# Antibody substitutions against a bacterial DUF3136 protein

The target is a bacterial DUF3136 domain-containing protein, or possibly one domain of it.

Target sequence: MTKTLKPLTIAALESGFPAYCKALRRLVEAGSSLEKVKRTICWDCLQRLHSSLPRTYHSPEYLFYQYIRTKLILKEI

Its site is mostly helical, including E61, Y62, Y65, Q66, R69, T70, I73 and E76, with R55, H58, S59 and I77 in loops.

Starting antibody Fv: VH: QVQLVQSGAEVKKPGSSVKVSCKASGYTFNSYYISWVRQAPGQGLEWIGGIVPINGKANYNAKFQGRVTITVDKSTTTAYMELSSLRSEDTAVYFCARTPIDYSIFGFDVWGQGTTVTVSS VL: DIQMTQSPSSLSASVGDRVTITCKASQSIYDILAWYQQKPGKAPKFLIYAADILESGVPDRFSGSGSGTDFTLTISSLQPEDFATYFCQQELLNTITFGQGTKLEIK

Computed backbone of the complex, before any changes:
């Protein structure tokens, strides 16, 4: 049994941004589908950051395809 | 300053080949993917293909597969596009353009000045 | 391939007008969309990426919006130097396609 926690503040989400990006990148590198990735905590946090500060933080979709394209380029080396 | 400077205009006969150069300066060459884009007179933009300078791996629009070769020379920071078996419909301005290899930006932030290629009998 | 369709193909407007150009993708490209301005005889100029982020040095009268399949480029108060052709561009996965262009003529 766990107590429901209050949603993270925007400031707390901002401090977690590098960790959310790293988690997303790892899921992409592992070959996770977009549908599976959309259900993760890191996706939710990235989406909330983008919704609040859209010009500062790219959408999680943008980041997902950025990491897909980077993965495809590096795989060919 | 960041620049992509292309070779000069070319007039070619049908069935021949053309090779256009794109000299990059003012930035780290290996940090950017180079694409080639053409524009026929009065028409829109058409992506031909691109190349990853680090490993020399090129990819092509299927429309041009088999007729186009894109290469780089890292020592001169120059990309090349060679189009063979030219036809009159290949008459266009040919541009090179760059995108960060890490795709921090999806888009072409810097373009060459363009090279006019005219194919006529 | 993902097809990009712009509307209108051309339009005329007066200095000071608000102008809106639309771009429609044949399938979702999320917010992975760029806009370019091209003047006759020149290379395209990068205006906007990620659907709504202005490139450095682009006047703030330009703005972009949209996600999924439907996108707009807006010029809030048209200036004489804005006469040009505008292109949208997608780059999802392995293909790069451009809209057919919208020619903006100033009355």
């Amino acid at each position: 049994m766990t107590k429901t926690l209050k949603p993270l503040t925007i400031a707390a989400l901002e401090s977690g941004f590098p960790a959310y990006c790293k988690a997303l990148r790892r899921l992409v590198e592992a070959g996770s589908s977009l549908e599976k990735v959309k259900r993760t905590i890191c996706w939710d946090c990235l989406q909330r950051l983008h919704s609040s500060l859209p010009r500062t933080y790219h959408s999680p979709e943008y980041l997902f395809y950025q990491y897909i394209r980077t993965k495809l380029i590096l795989k060919e080396i | 300053q960041v620049q992509l400077v292309q070779s000069g205009a070319e007039v070619k006969k049908p069935g021949s080949s053309v090779k256009v150069s794109c000299k990059a300066s003012g930035y780290t060459f290996n940090s950017y993917y180079i694409s080639w884009v053409r524009q026929a007179p009065g028409q829109g933009l058409e992506w031909i293909g691109g190349i990853v300078p680090i490993n020399g791996k090129a990819n092509y629009n299927a429309k041009f597969q088999g007729r186009v070769t894109i290469t780089v020379d890292k020592s001169t920071t120059t990309a090349y596009m060679e189009l063979s078996s030219l036809r009159s419909e290949d008459t266009a301005v040919y541009f090179c353009a760059r995108t960060p290899i890490d795709y921090s930006i999806f888009g072409f932030d810097v373009w060459g000045q363009g090279t006019t290629v005219t194919v006529s009998s | 391939d993902i097809q990009m369709t712009q509307s209108p193909s051309s339009l005329s407007a007066s200095v000071g007008d608000r102008v809106t150009i639309t771009c429609k993708a044949s399938q979702s490209i999320y917010d992975i969309l760029a806009w370019y301005q091209q003047k006759p005889g020149k290379a395209p100029k990068f205006l906007i990426y990620a659907a709504d982020i202005l490139e450095s040095g682009v006047p703030d009268r330009f703005s972009g919006s949209g996600s999924g399949t439907d996108f707009t480029l807006t010029i809030s108060s048209l200036q004489p130097e804005d006469f040009a052709t505008y292109f949208c561009q997608q780059e999802l996965l392995n293909t790069i396609t451009f809209g057919q262009g919208t020619k903006l003529e100033i009355k």

Antibody residues are marked HC (heavy chain) or LC (light chain) and numbered sequentially along each chain; unmarked residues are the target's. All structures and binding effects here are computed, with nothing measured.

## LC D31→V/I53→Y

Does LC D31→V/I53→Y reduce affinity for the target? Yes, predicted affinity falls sharply.

In the starting design, LC D31 hydrogen-bonds to S59 and rests against Y62, while LC I53 only grazes R55 and H58. Valine's side chain cannot make that bond, but this candidate has no reliable pose, and either substitution could be responsible. The start remains the incumbent.

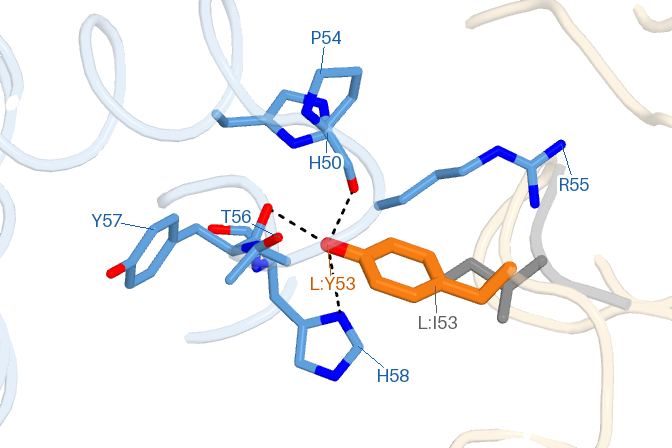
LC I53→Y near R55 and H58, with the old side chain gray, the new one orange and target residues blue. These views use one predicted model apiece and draw its polar contacts as dashes; a bond that most other predictions lack is treated as absent in the text.

## LC Y49→W

With LC Y49→W, is binding tightened or loosened? Greatly loosened, by the look of the prediction.

The framework residue LC Y49 lies against H58. Tryptophan may be too bulky here, though the modelled complex is too uncertain to show it.

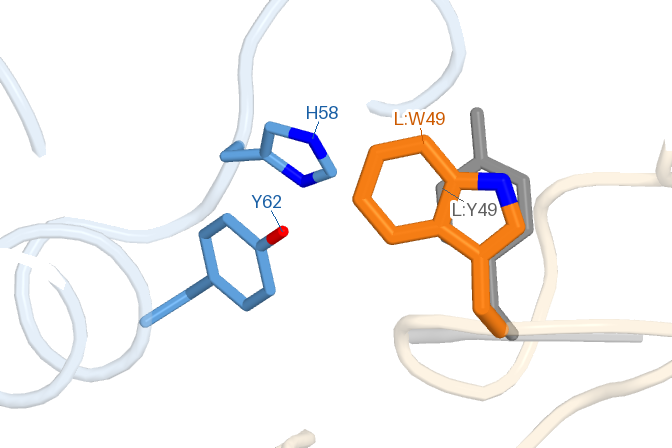
LC Y49→W with H58 and Y62.

## LC E91→D

Does the LC E91→D candidate bind more tightly than the incumbent? Yes, more tightly, as modelled.

In CDR-L3, both acids form a salt bridge and a backbone hydrogen bond with R69. Elsewhere, HC I54 now meets I77, and HC N55 bonds to the backbone of E76. The shorter acid may let the antibody settle differently while keeping its charge partner. This becomes the incumbent.

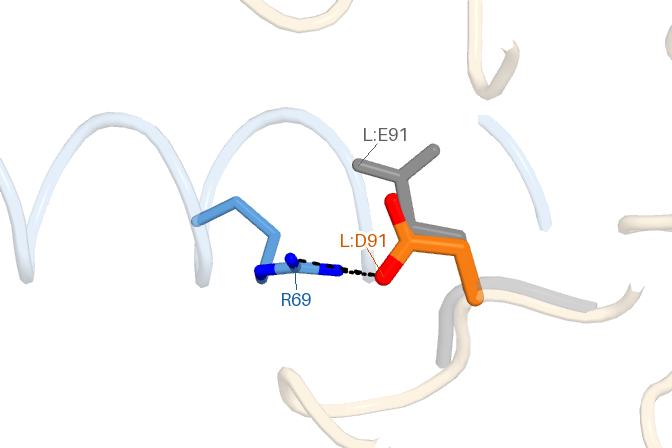
LC E91→D with R69.

## LC N94→E

What does LC N94→E do to binding? It has essentially no predicted effect.

LC N94 in CDR-L3 brushes R69, and glutamate finds no lasting contact. An acid apparently gains nothing merely by being near an arginine. The incumbent stays.

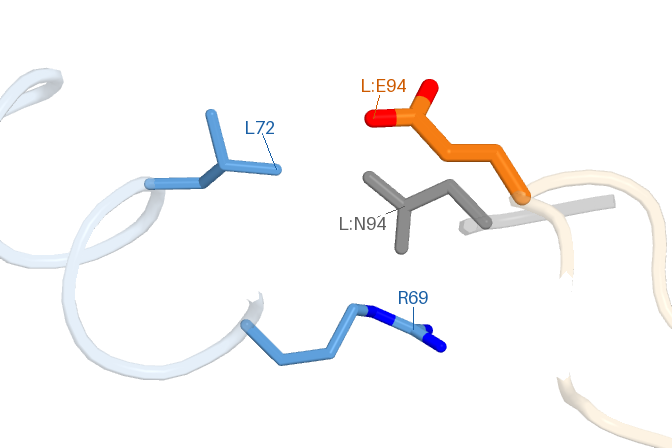
LC N94→E with R69 and L72.

## LC D52→S

Does LC D52→S reduce affinity? No, it raises computed affinity.

This CDR-L2 position only skims R55 before and after, so the contacts do not explain why removing its charge helps. The serine is carried forward.

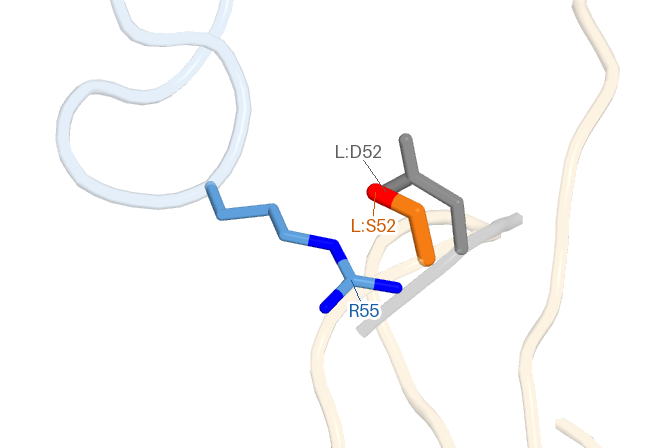
LC D52→S with R55.

## LC D31→T

With LC D31→T, is binding tightened or loosened? Much loosened, in the prediction.

Threonine in CDR-L1 only grazes S59 and Y62, giving up aspartate's hydrogen bond and packing. HC S104 also loses its backbone bond to Y62. A hydroxyl on a branched side chain seems a poor stand-in for the carboxylate.

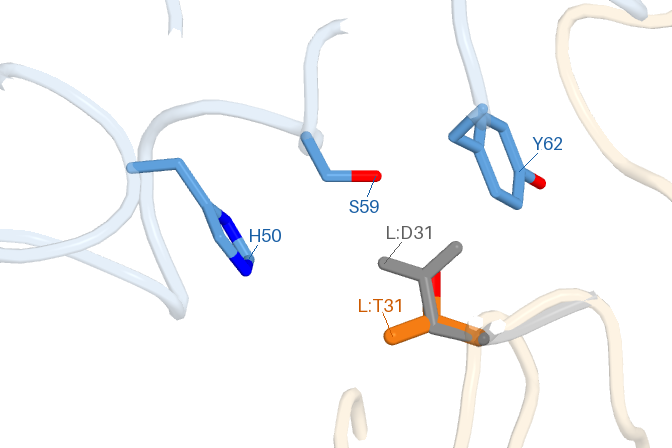
LC D31→T with H50, S59 and Y62.

## LC D31→R/L92→K

Does LC D31→R/L92→K bind more tightly than the incumbent? No, it is expected to bind far less tightly.

Arginine reverses the charge facing S59. Lysine replaces a CDR-L3 leucine that lies against Y65 and bonds through its backbone to R69. Positive charge may suit neither place, but no dependable pose emerges, and the two effects cannot be separated.

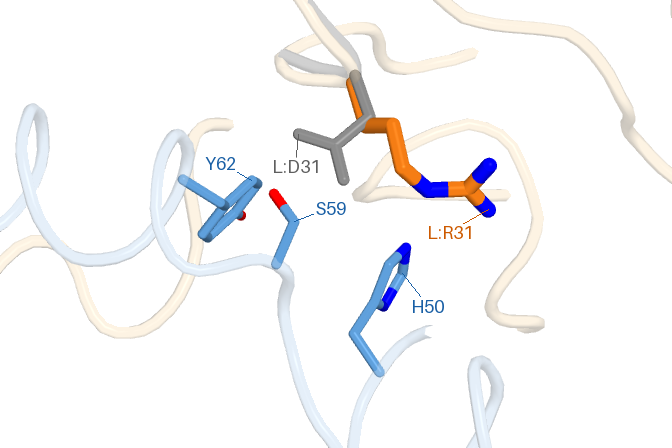
LC D31→R with H50, S59 and Y62.

## LC I32→P

How does LC I32→P affect binding? It severely impairs predicted binding.

LC I32 in CDR-L1 nestles against both Y62 and Y65. Proline probably sacrifices that hydrophobic fit and constrains the loop, although the candidate cannot be placed with confidence.

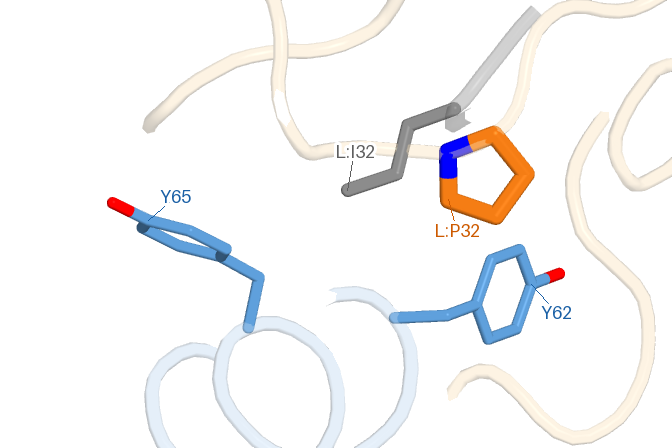
LC I32→P laid onto the earlier design's pose, with Y62 and Y65.

## HC I54→L/LC D31→G

Does HC I54→L/LC D31→G reduce affinity? Yes, modelled affinity drops steeply.

Leucine in CDR-H2 loses isoleucine's contact with I77. Glycine loses the S59 bond and scarcely reaches Y62, and the backbone bond from LC L93 to R69 disappears. Either substitution may contribute, though every candidate lacking LC D31 fares badly.

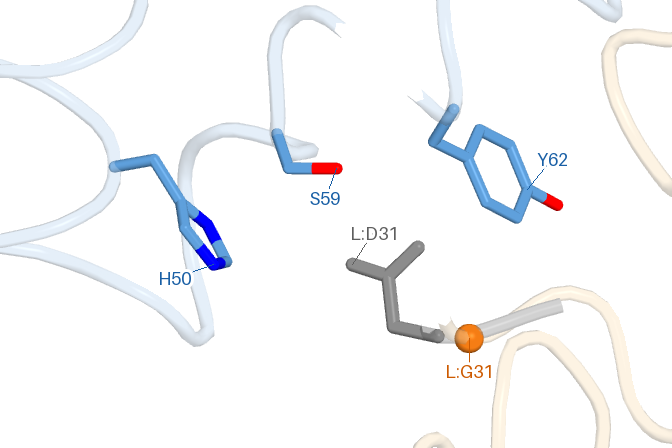
LC D31→G with H50, S59 and Y62.

## HC F106→P

With HC F106→P, is binding tightened or loosened? Loosened a great deal, as computed.

HC F106 in CDR-H3 spans Y62, Y65, Q66 and R69, and its backbone bonds to Y62. Proline, lacking both the aromatic ring and a backbone NH, keeps only the packing against Y62. HC Y103 and LC L92 lose their bonds to R69, and HC I54 leaves I77. A new contact between LC L93 and Y65 apparently cannot compensate.

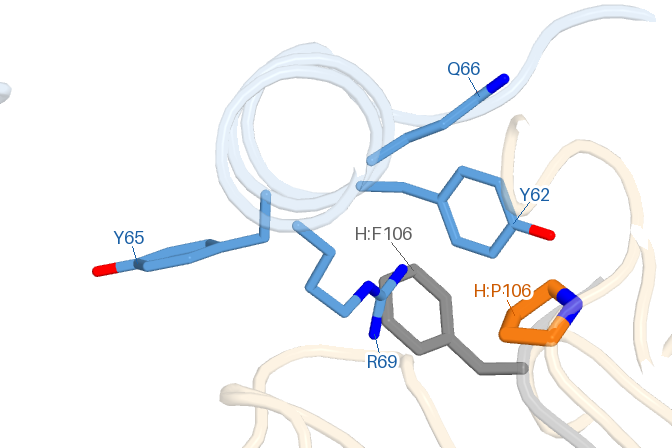
HC F106→P with Y62, Y65, Q66 and R69.

## HC S104→N

Does HC S104→N bind more tightly than the incumbent? No, less tightly, by prediction.

This CDR-H3 residue moves its backbone bond from Y62 to H58 and leans on that histidine. Its neighbours gain backbone bonds to Q66 and R69, but HC Y103 loses its bond and packing with R69, and HC D102 its bond to T70. The larger side chain seems to rearrange the loop unfavorably.

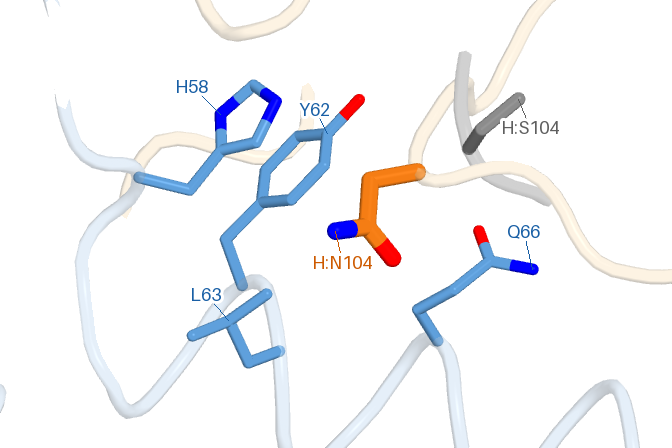
HC S104→N with H58, Y62, L63 and Q66.

## LC S52→R

What does LC S52→R do to binding? Little or nothing, as modelled.

Arginine reaches P54, whereas serine only skims R55. Since the two fare alike, being rid of aspartate may be what matters here. The incumbent keeps serine.

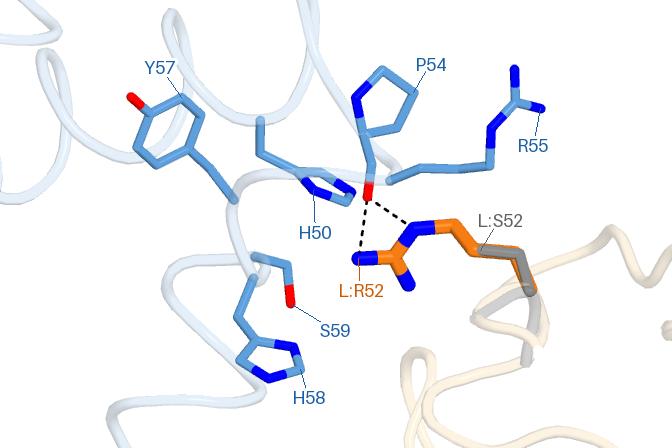
LC S52→R with P54, R55 and nearby target residues.

## HC Y33→V/LC E55→D

Does HC Y33→V/LC E55→D reduce affinity? No, predicted affinity rises.

Neither position, in CDR-H1 and CDR-L2 respectively, holds a steady target contact before or after. LC N94 gains packing against R69, while HC F106 and LC L93 lose contacts there and HC Y103 comes off Q66. These shifts do not clearly explain the gain, and neither substitution can be credited alone. Both enter the incumbent.

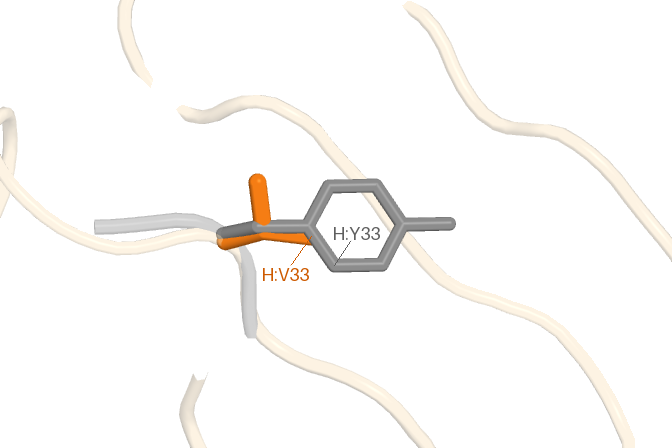
HC Y33→V, with no target residue near enough to draw.

## HC I101→L/D102→F

With HC I101→L/D102→F, is binding tightened or loosened? Strongly loosened, the computation suggests.

In CDR-H3, leucine preserves the I73 contact, while phenylalanine trades a backbone bond to Q66 for packing against T70 and I73. HC F106 regains R69 and LC Y49 meets H58, but HC V52 leaves I73 and HC S104 loses its Y62 bond. For this pair, added hydrophobic contact seems not to repay the lost hydrogen bonds.

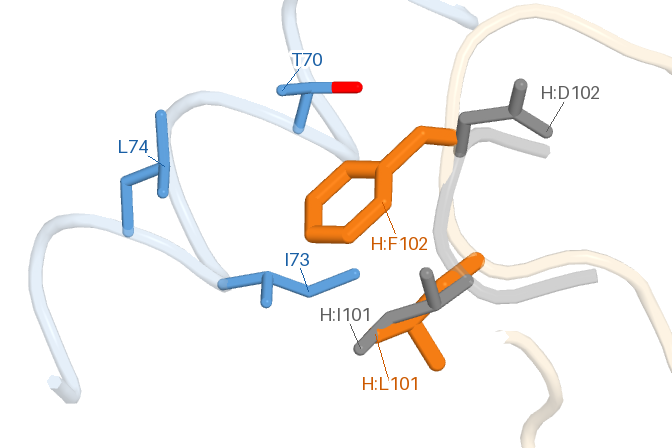
HC I101→L/D102→F with T70, I73 and L74.

## HC F106→Y/LC Y49→P

Does HC F106→Y/LC Y49→P bind more tightly than the incumbent? No, its predicted binding is far weaker.

Tyrosine keeps phenylalanine's contacts, reaches R69 and bonds to the backbones of Y65 and Q66. HC Y103 and LC D31 also gain contacts, while proline gives up a light touch on H58 and HC S104 loses its Y62 bond. The contacts hardly explain so large a drop. Proline may disturb the framework, but neither substitution is tested alone.

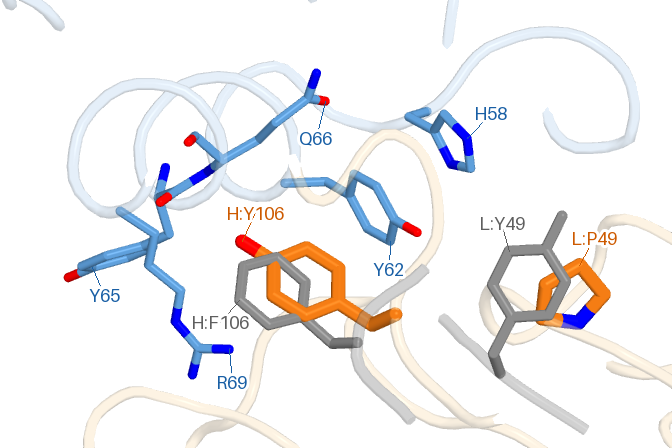
HC F106→Y/LC Y49→P with H58, Y62, Y65, Q66 and R69.

## HC Y33→V/LC D52→S/E55→D/E91→D

The best design overall carries these substitutions and is predicted to bind far better than the start.

Final sequence: VH: QVQLVQSGAEVKKPGSSVKVSCKASGYTFNSYVISWVRQAPGQGLEWIGGIVPINGKANYNAKFQGRVTITVDKSTTTAYMELSSLRSEDTAVYFCARTPIDYSIFGFDVWGQGTTVTVSS VL: DIQMTQSPSSLSASVGDRVTITCKASQSIYDILAWYQQKPGKAPKFLIYAASILDSGVPDRFSGSGSGTDFTLTISSLQPEDFATYFCQQDLLNTITFGQGTKLEIK

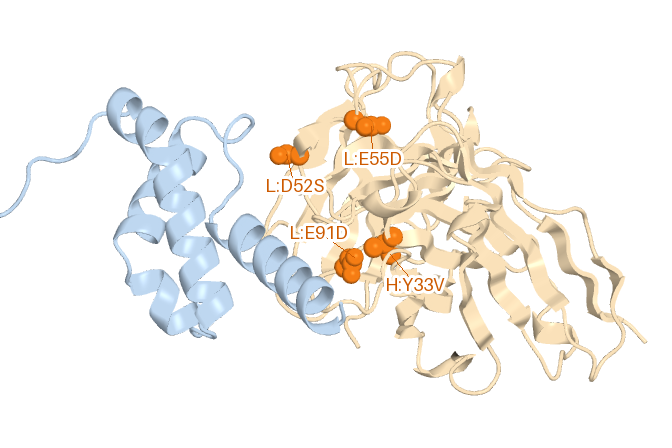
The whole final complex, target pale blue and binder pale orange, with side chains that differ from the start as orange spheres.

The predictions favor aromatic and aliphatic side chains around Y62 and Y65, supplied by HC F106, LC Y30, LC I32, LC A50 and LC L92. They also favor aliphatic cover for I73 and I77 from HC V52, HC I54 and HC I101. Among polar contacts, they prefer LC D31 facing S59 and the short acid LC D91 paired with R69, which HC Y103 also holds. Compact HC D102 and HC S104 supply backbone bonds to Q66 and Y62.

They argue against aspartate at LC position 52, tryptophan at LC position 49, proline in place of the residues covering the target's tyrosines, and added bulk that shifts CDR-H3's hydrogen bonds.